# Mutations in a minibinder against a Leptotrichiaceae outer membrane protein

The target was an outer membrane protein beta-barrel domain-containing protein from Leptotrichiaceae.

Target sequence: MKKLLLTVAVLAGLTSFSAKISGPKHGLEAGAGVDIVNPTLHVTYYPEWKADINKNFDITFGPKISAIGEVLVGAGGAPKGGAFLVTAGIGADFNVALPNTTNKFYVGLETGGGLGYIKATKTEKTENSETTTTVHGVTYIPIGKIALGGKFSNGFKVAGYTGYGKGIVGLEVGYTF

Starting binder sequence: IAELLEEIIERLEERFEKLLEELEDVDDDEDAEDIKAEIFVVAIMLIFLEDFYGNYKIYASIIN

Predicted starting complex, target first:
């Protein structure tokens, strides 16, 4: 209903602005973050189309495919081990030209999901004993990211991000070619 | 973060509806195109943020 109306508005806009859309360019993105206290790393391939909205503002968008690793450190009785995710999703960057430069400020949004494999041990403590169990399996994991950063005319970008899946906070760099 | 995101989504929904009303009232083609461009941008923002928020709730239920 409401989502259908928004989708129709986007599709109508895409057909109206099709002459202003260029691409794709190939993007590679890598970042590091933390999921509470657990370190994360991710790499992403993303083809990127650009819609020129006006002379100071464009939207870049497209699918994203990511591989994500997380080290489970076992803080506070949580599982200790590792997790590995393969995700697919869509991203959109809202790019604003900076004055007196060819550089841009951007806000990036990503949403998606994928399959995660976890292999970890969990230690439960009682009065005078510890019990260790192995946790493993594959499950669906959604991802989301909100990034703030800069894009340079040479094709590089750098951002800080918040979200889930790739870490609750982190830093990332990207390159389009 | 959830409360802030809900507020942002709500404000964007209000903006989207206001822009539709403005488009109805405009009689200049250049002004109409500007309004259509903003509608396009706001619609994209809403689609991503609503999906992001929905997926966050799913994520939270998985880790609990």
């Amino acid at each position: 209903m409401k989502k259908l109306l928004l989708t129709v508005a986007v599709l109508a806009g895409l057909t109206s602005f099709s002459a202003k859309i260029s691409g794709p360019k190939h993007g590679l993105e890598a970042g590091a973050g933390v999921d509470i206290v657990n370190p994360t790393l991710h790499v992403t391939y993303y083809p990127e189309w650009k819609a020129d909205i006006n002379k100071n503002f464009d939207i870049t968008f497209g699918p994203k495919i990511s591989a994500i690793g997380e080290v489970l450190v076992g803080a506070g009785g949580a599982p200790k081990g590792g997790a590995f995710l393969v995700t697919a999703g869509i991203g959109a960057d809202f790019n604003v030209a900076l004055p007196n430069t060819t550089n841009k400020f951007y806000v990036g949004l990503e949403t998606g999901g994928g399959l995660g494999y976890i292999k970890a041990t969990k230690t439960e403590k009682t009065e005078n004993s510890e019990t260790t169990t192995t946790v493993h399996g594959v499950t669906y994991i959604p991802i989301g990211k909100i990034a703030l950063g800069g894009k340079f005319s040479n094709g590089f970008k750098v951002a800080g991000y918040t979200g889930y899946g790739k870490g609750i906070v982190g830093l990332e760099v990207g390159y389009t070619f | 973060i959830a409360e802030l995101l809900e507020e942002i989504i709500e404000r964007l929904e209000e903006r989207f509806e206001k822009l539709l009303e403005e488009l109805e009232d405009v009689d200049d083609d250049e002004d109409a195109e500007d309004i259509k461009a903003e509608i396009f941008v706001v619609a994209i923002m809403l689609i991503f943020l609503e999906d992001f928020y929905g997926n966050y709730k799913i994520y939270a239920s998985i880790i609990n």

All structures and changes in binding described here were predicted, and none was measured.

## Met45 to Ala

Met45, on the binder's second helix, lay against the target's Phe94. Were the binder to take on Ala here, the predicted result would be essentially no change in binding.

Ala45 still reached Phe94, suggesting that the longer side chain added little. The mutation was not kept.

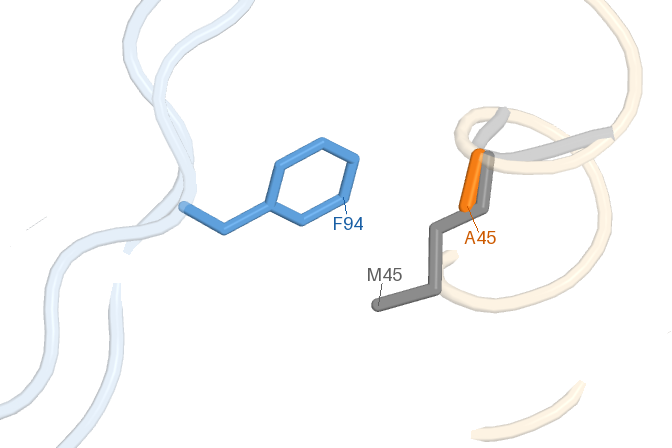
Met45 to Ala, with the old side chain in gray, the new one in orange and the target's Phe94 in blue. In every panel, a dashed line is a polar contact in that particular model; the discussion ignores those that don't recur across predictions.

## Ile44 to Pro and Ile62 to Phe

On the second helix, Ile44 touched the target's Val10 and Phe94, while Ile62 only grazed its Tyr140, Ile141 and Pro142. Next to the starting design, the variant with Pro44 and Phe62 was predicted to bind far worse.

It could not be placed reliably on the target and was discarded. Proline lacks a backbone amide hydrogen and may have disrupted the helix, although neither mutation was tried alone.

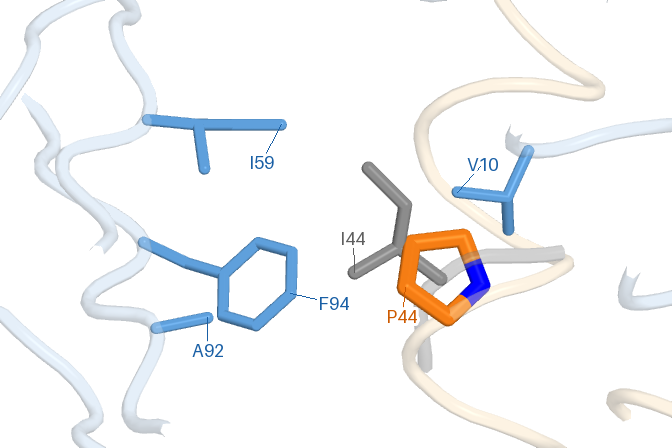
Ile44 to Pro, with the target's Val10, Ile59, Ala92 and Phe94.

## Val41 to Thr and Ile44 to Met

The binder's Val41 rested on the target's strand residues Ile53, Phe57, Ile59 and Phe94. A turn away, Ile44 bridged the target's Phe94 and its helical Val10. Predicted binding by the variant with Thr41 and Met44 surpassed that of the starting design, and both mutations were carried forward.

Thr41 gave up only Ile53, Met44 added the target's Phe61, and the binder's Phe40 gained the target's Ile59. The longer, flexible methionine may have filled this hydrophobic patch better, but the credit could not be assigned to either mutation.

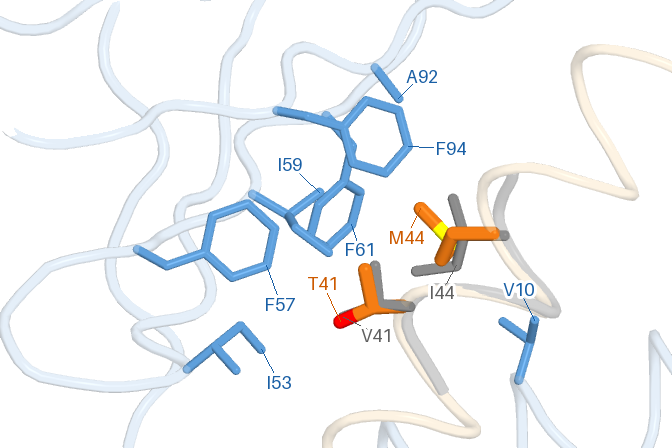
Val41 to Thr and Ile44 to Met, with target residues including Val10, Ile53, Phe61 and Phe94.

## Met44 to Ala

The binder's new Met44 touched the target's Val10, Phe61 and Phe94. Were it shortened to Ala, the expected result would be weaker binding than in the best design so far.

Ala44 held only Phe94. The binder's Phe52 gained the target's Gly163, but its Asn55 lost a hydrogen bond to the target's Gly112 backbone. Position 44 apparently needed enough reach to span the target's helix and strands, and Met44 stayed.

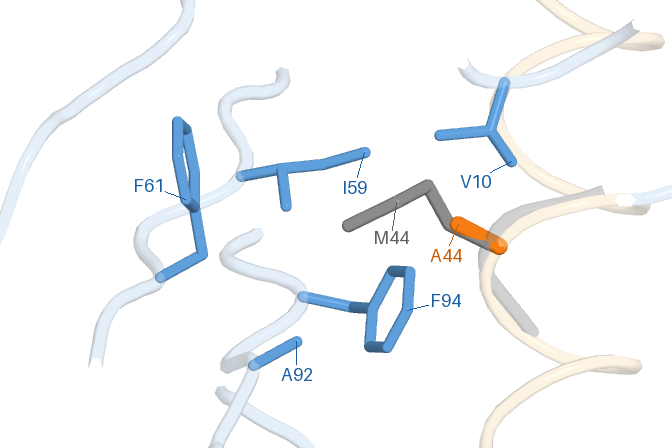
Met44 to Ala, with target residues including Val10, Phe61 and Phe94.

## Tyr59 to Ile

Tyr59, near the binder's C-terminus, covered the target's Ile141, Pro142 and loop residue Tyr164. Next to the best design so far, the Ile59 variant was predicted to bind worse.

The smaller side chain lost Ile141. The binder's Phe48 and Phe52 gained contacts, but its Asn55 and Tyr56 lost their hydrogen bonds to the target. The aromatic ring may have positioned this end of the helix for those bonds, and Tyr59 was retained.

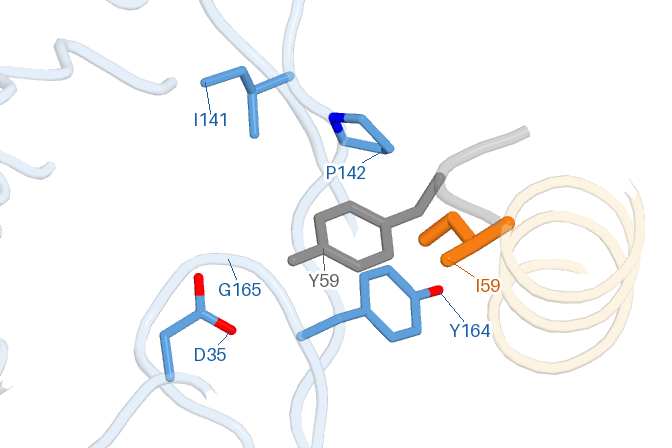
Tyr59 to Ile, with target residues including Asp35, Ile141, Pro142 and Tyr164.

## Phe48 to Ile

Phe48, midway along the second helix, lay across the target's strand residues Ile90, Gly91, Ala92 and Leu109. Computed binding by the Ile48 variant surpassed that of the best design so far, and the mutation was kept.

Ile48 traded Gly91 for the target's Glu110 and Thr111, and the binder's Phe52 gained a backbone hydrogen bond to Thr111. A more compact hydrophobic side chain probably let the helix settle better against the strands.

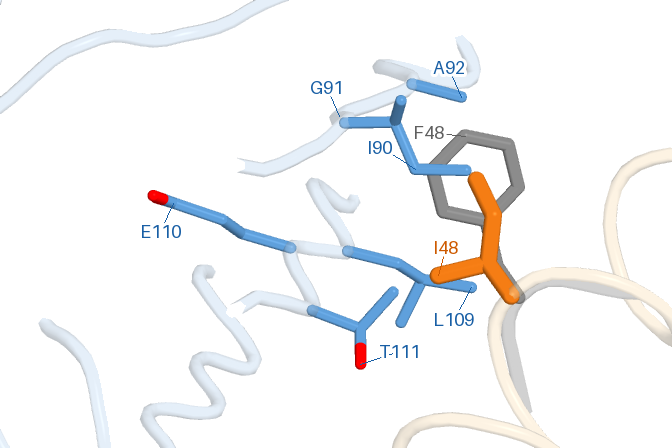
Phe48 to Ile, with the target's Ile90, Gly91, Ala92, Leu109, Glu110 and Thr111.

## Tyr56 to Gly

The binder's Tyr56 leaned on the target's Tyr164 and made a backbone hydrogen bond to it. Were the best design so far to take on Gly here, the predicted result would be improved binding.

Gly56 kept the hydrogen bond, gave up the packing and was carried forward. Removing the ring may have eased crowding beside the target's loop, but the contacts alone did not explain the gain.

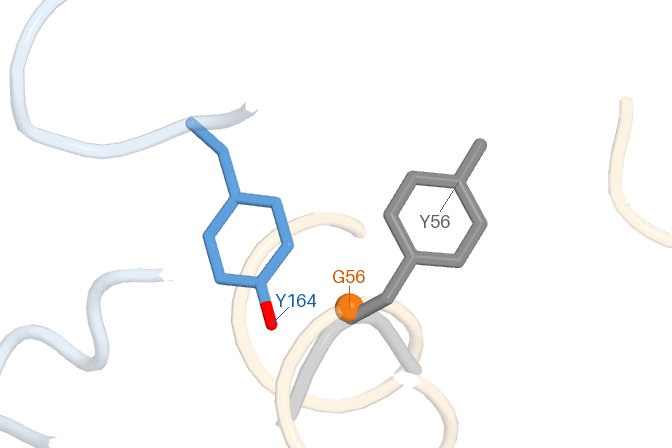
Tyr56 to Gly, with the target's Tyr164.

## Met45 to Trp

The binder's Met45 still touched the target's Phe94. Next to the best design so far, the Trp45 variant bound worse in the prediction.

Trp45 added the target's Leu109, but the binder's Phe40 and Ile48 lost the target's Ile53 and Glu110, respectively. Since Ala had been tolerated, the likely problem was excess bulk disturbing neighboring contacts. Met45 stayed.

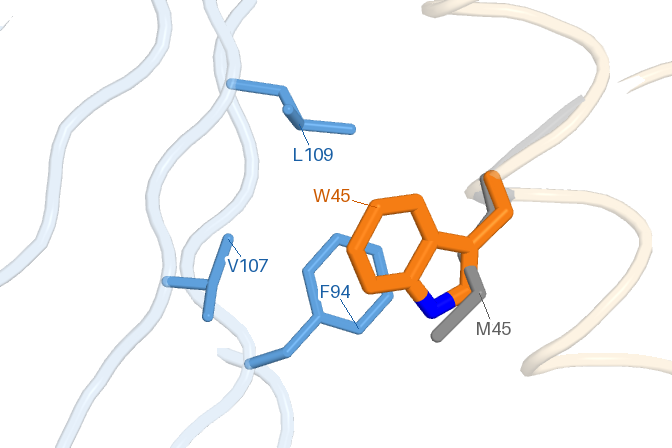
Met45 to Trp, with the target's Phe94, Val107 and Leu109.

## Ile47 to Val and Asp51 to Phe

The binder's Ile47 met Leu6 and Val10 on the target's helix, while its Asp51 touched and hydrogen-bonded to the target's Thr111. Predicted binding by the variant with Val47 and Phe51 trailed that of the best design so far.

Val47 touched the target's Thr7 instead of its former partners. Phe51 contacted the target's Leu4 and Thr111 without the hydrogen bond. Either the lost packing or the lost polar bond could have been responsible, and neither mutation was kept.

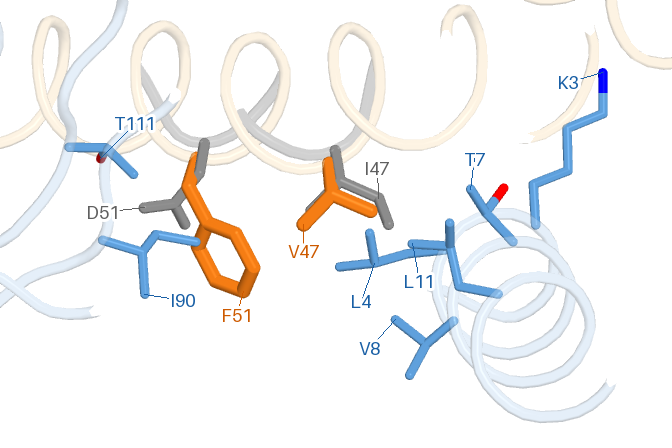
Ile47 to Val and Asp51 to Phe, with target residues including Leu4, Thr7 and Thr111.

## Ala43 to Arg

Ala43, on the second helix, only brushed the target's Leu6, Ala9 and Val10. Were the best design so far to take on Arg here, a loss of binding would be expected.

Arg43 found no lasting partner. The binder's Phe40 and Met44 gained contacts, while its Ile48 lost the target's Glu110. A long, charged side chain probably suited this nonpolar face of the target's helix poorly, and Ala43 remained.

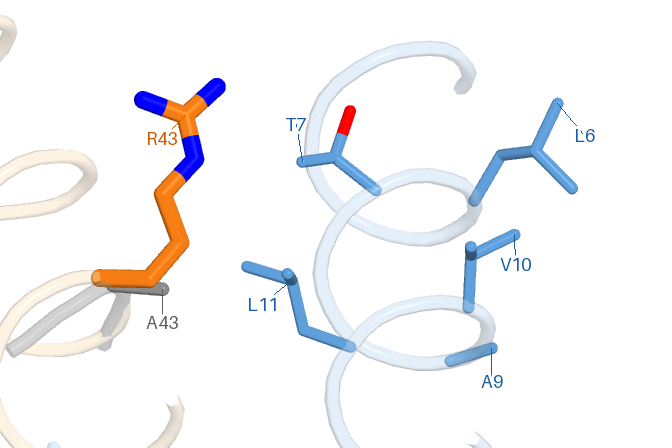
Ala43 to Arg, with target residues including Leu6, Ala9 and Val10.

## Lys36 to Arg

Lys36, early in the second helix, made glancing contact with the target's Ser16 and Phe17. Next to the best design so far, the Arg36 variant was predicted to bind about equally well.

Arg36 skimmed the same residues, so exchanging positive side chains at the rim seemed to matter little. The mutation was not adopted.

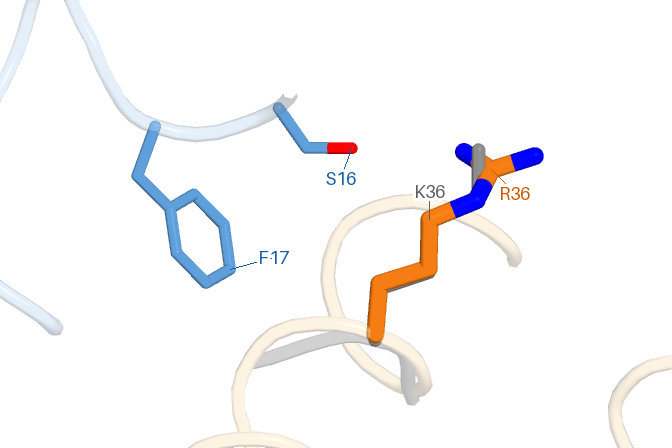
Lys36 to Arg, with the target's Ser16 and Phe17.

## Glu13 to Tyr

Glu13, on the binder's first helix, lay against the target's Lys2 and formed a salt bridge with it. Modelled binding by the Tyr13 variant resembled that of the best design so far.

Tyr13 rested on the target's Lys2 and Leu6, while the binder's Ile48 lost the target's Ile90. The ring's packing may have offset the missing salt bridge. Glu13 was retained.

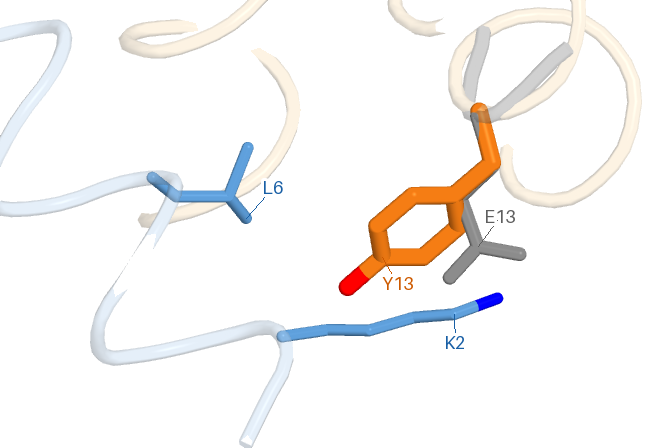
Glu13 to Tyr, with the target's Lys2 and Leu6.

## Glu13 to Asn and Ile39 to Tyr

The binder's Glu13 paired with the target's Lys2, and Ile39, on the second helix, scarcely reached the target's Ala9. Were the best design so far to take on Asn13 and Tyr39, the predicted result would be weaker binding.

Tyr39 settled onto Ala9, but Asn13 made no consistent contact. Unlike Tyr13, it offered nothing in place of the salt bridge, which might explain the decline, though the bulk of Tyr39 could also have contributed. Both were dropped.

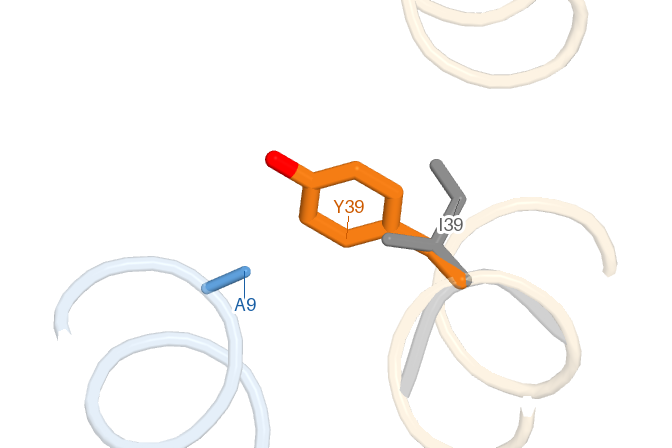
Ile39 to Tyr, with the target's Ala9.

## Ile47 to Val

The binder's Ile47, which touched the target's Leu6 and Val10, was now mutated alone. Predicted binding by the Val47 variant resembled that of the best design so far.

Val47 kept Leu6 and lost Val10 at little apparent cost. This pointed to Asp51 to Phe, alone or in combination, as the source of the earlier pair's decline. Ile47 stayed.

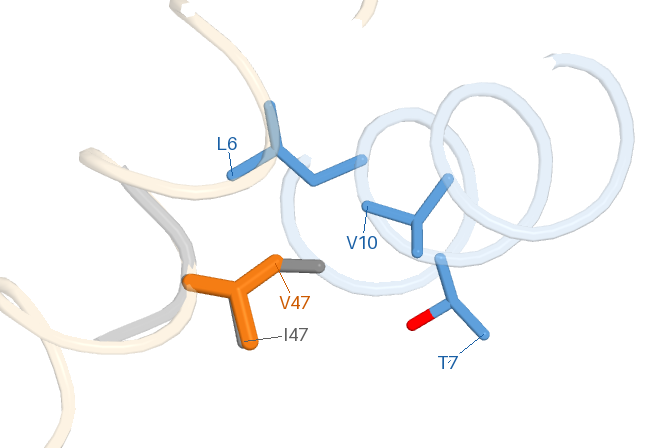
Ile47 to Val, with the target's Leu6, Thr7 and Val10.

## Met45 to Ala, revisited

The binder's Met45, still against the target's Phe94, was again changed to Ala, now with mutated neighbors. Next to the best design so far, this variant was computed to bind about equally well.

Ala45 kept Phe94, and the binder's Met44 gained the target's Ala92. A long side chain at position 45 again seemed dispensable, but the mutation was not carried forward.

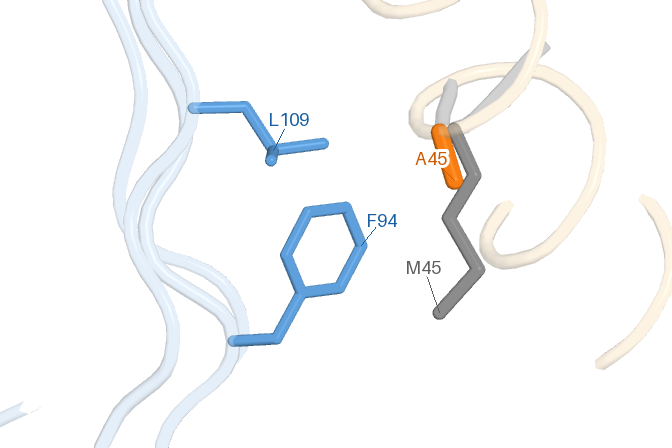
Met45 to Ala, with the target's Phe94 and Leu109.

## The final design and what the target favored

The best design overall combined Val41 to Thr, Ile44 to Met, Phe48 to Ile and Tyr56 to Gly. It was predicted to bind far better than the starting design, with a confidently modelled interface.

Final binder sequence: IAELLEEIIERLEERFEKLLEELEDVDDDEDAEDIKAEIFTVAMMLIILEDFYGNGKIYASIIN

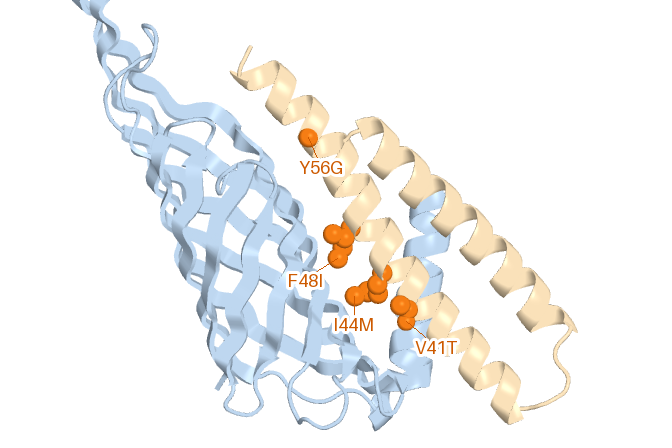
The final complex, with the target in pale blue, the binder in pale orange and the side chains that differ from the start as orange spheres.

The predictions favored a largely hydrophobic binder helix lying against both the target's N-terminal helix and its strands. The binder's Phe40 and Met44 bridged those surfaces, with a long, flexible side chain at 44 doing well alongside Thr41. Compact, branched Ile was preferred to Phe at 48.

Farther along, the binder's Asp51 and Asn55 hydrogen-bonded to the target's Thr111, while its Phe52 and Tyr59 lay against the target's Tyr164. Position 56 appeared to need only its backbone. Position 59 favored aromatic Tyr, which in the final model also hydrogen-bonded to the target's Asp35. On the first helix, Phe16 lay along the target's helix, and position 13 accepted either a salt bridge or aromatic packing at the target's Lys2.

In the binder, the predictions argued against shrinking Met44 or Tyr59, placing a bulky ring at 45 or putting a long, charged residue at 43. Less certainly, since these came in paired mutations, they disfavored proline within the interface helix, a nonpolar ring at 51 and a side chain at 13 too short to engage the target.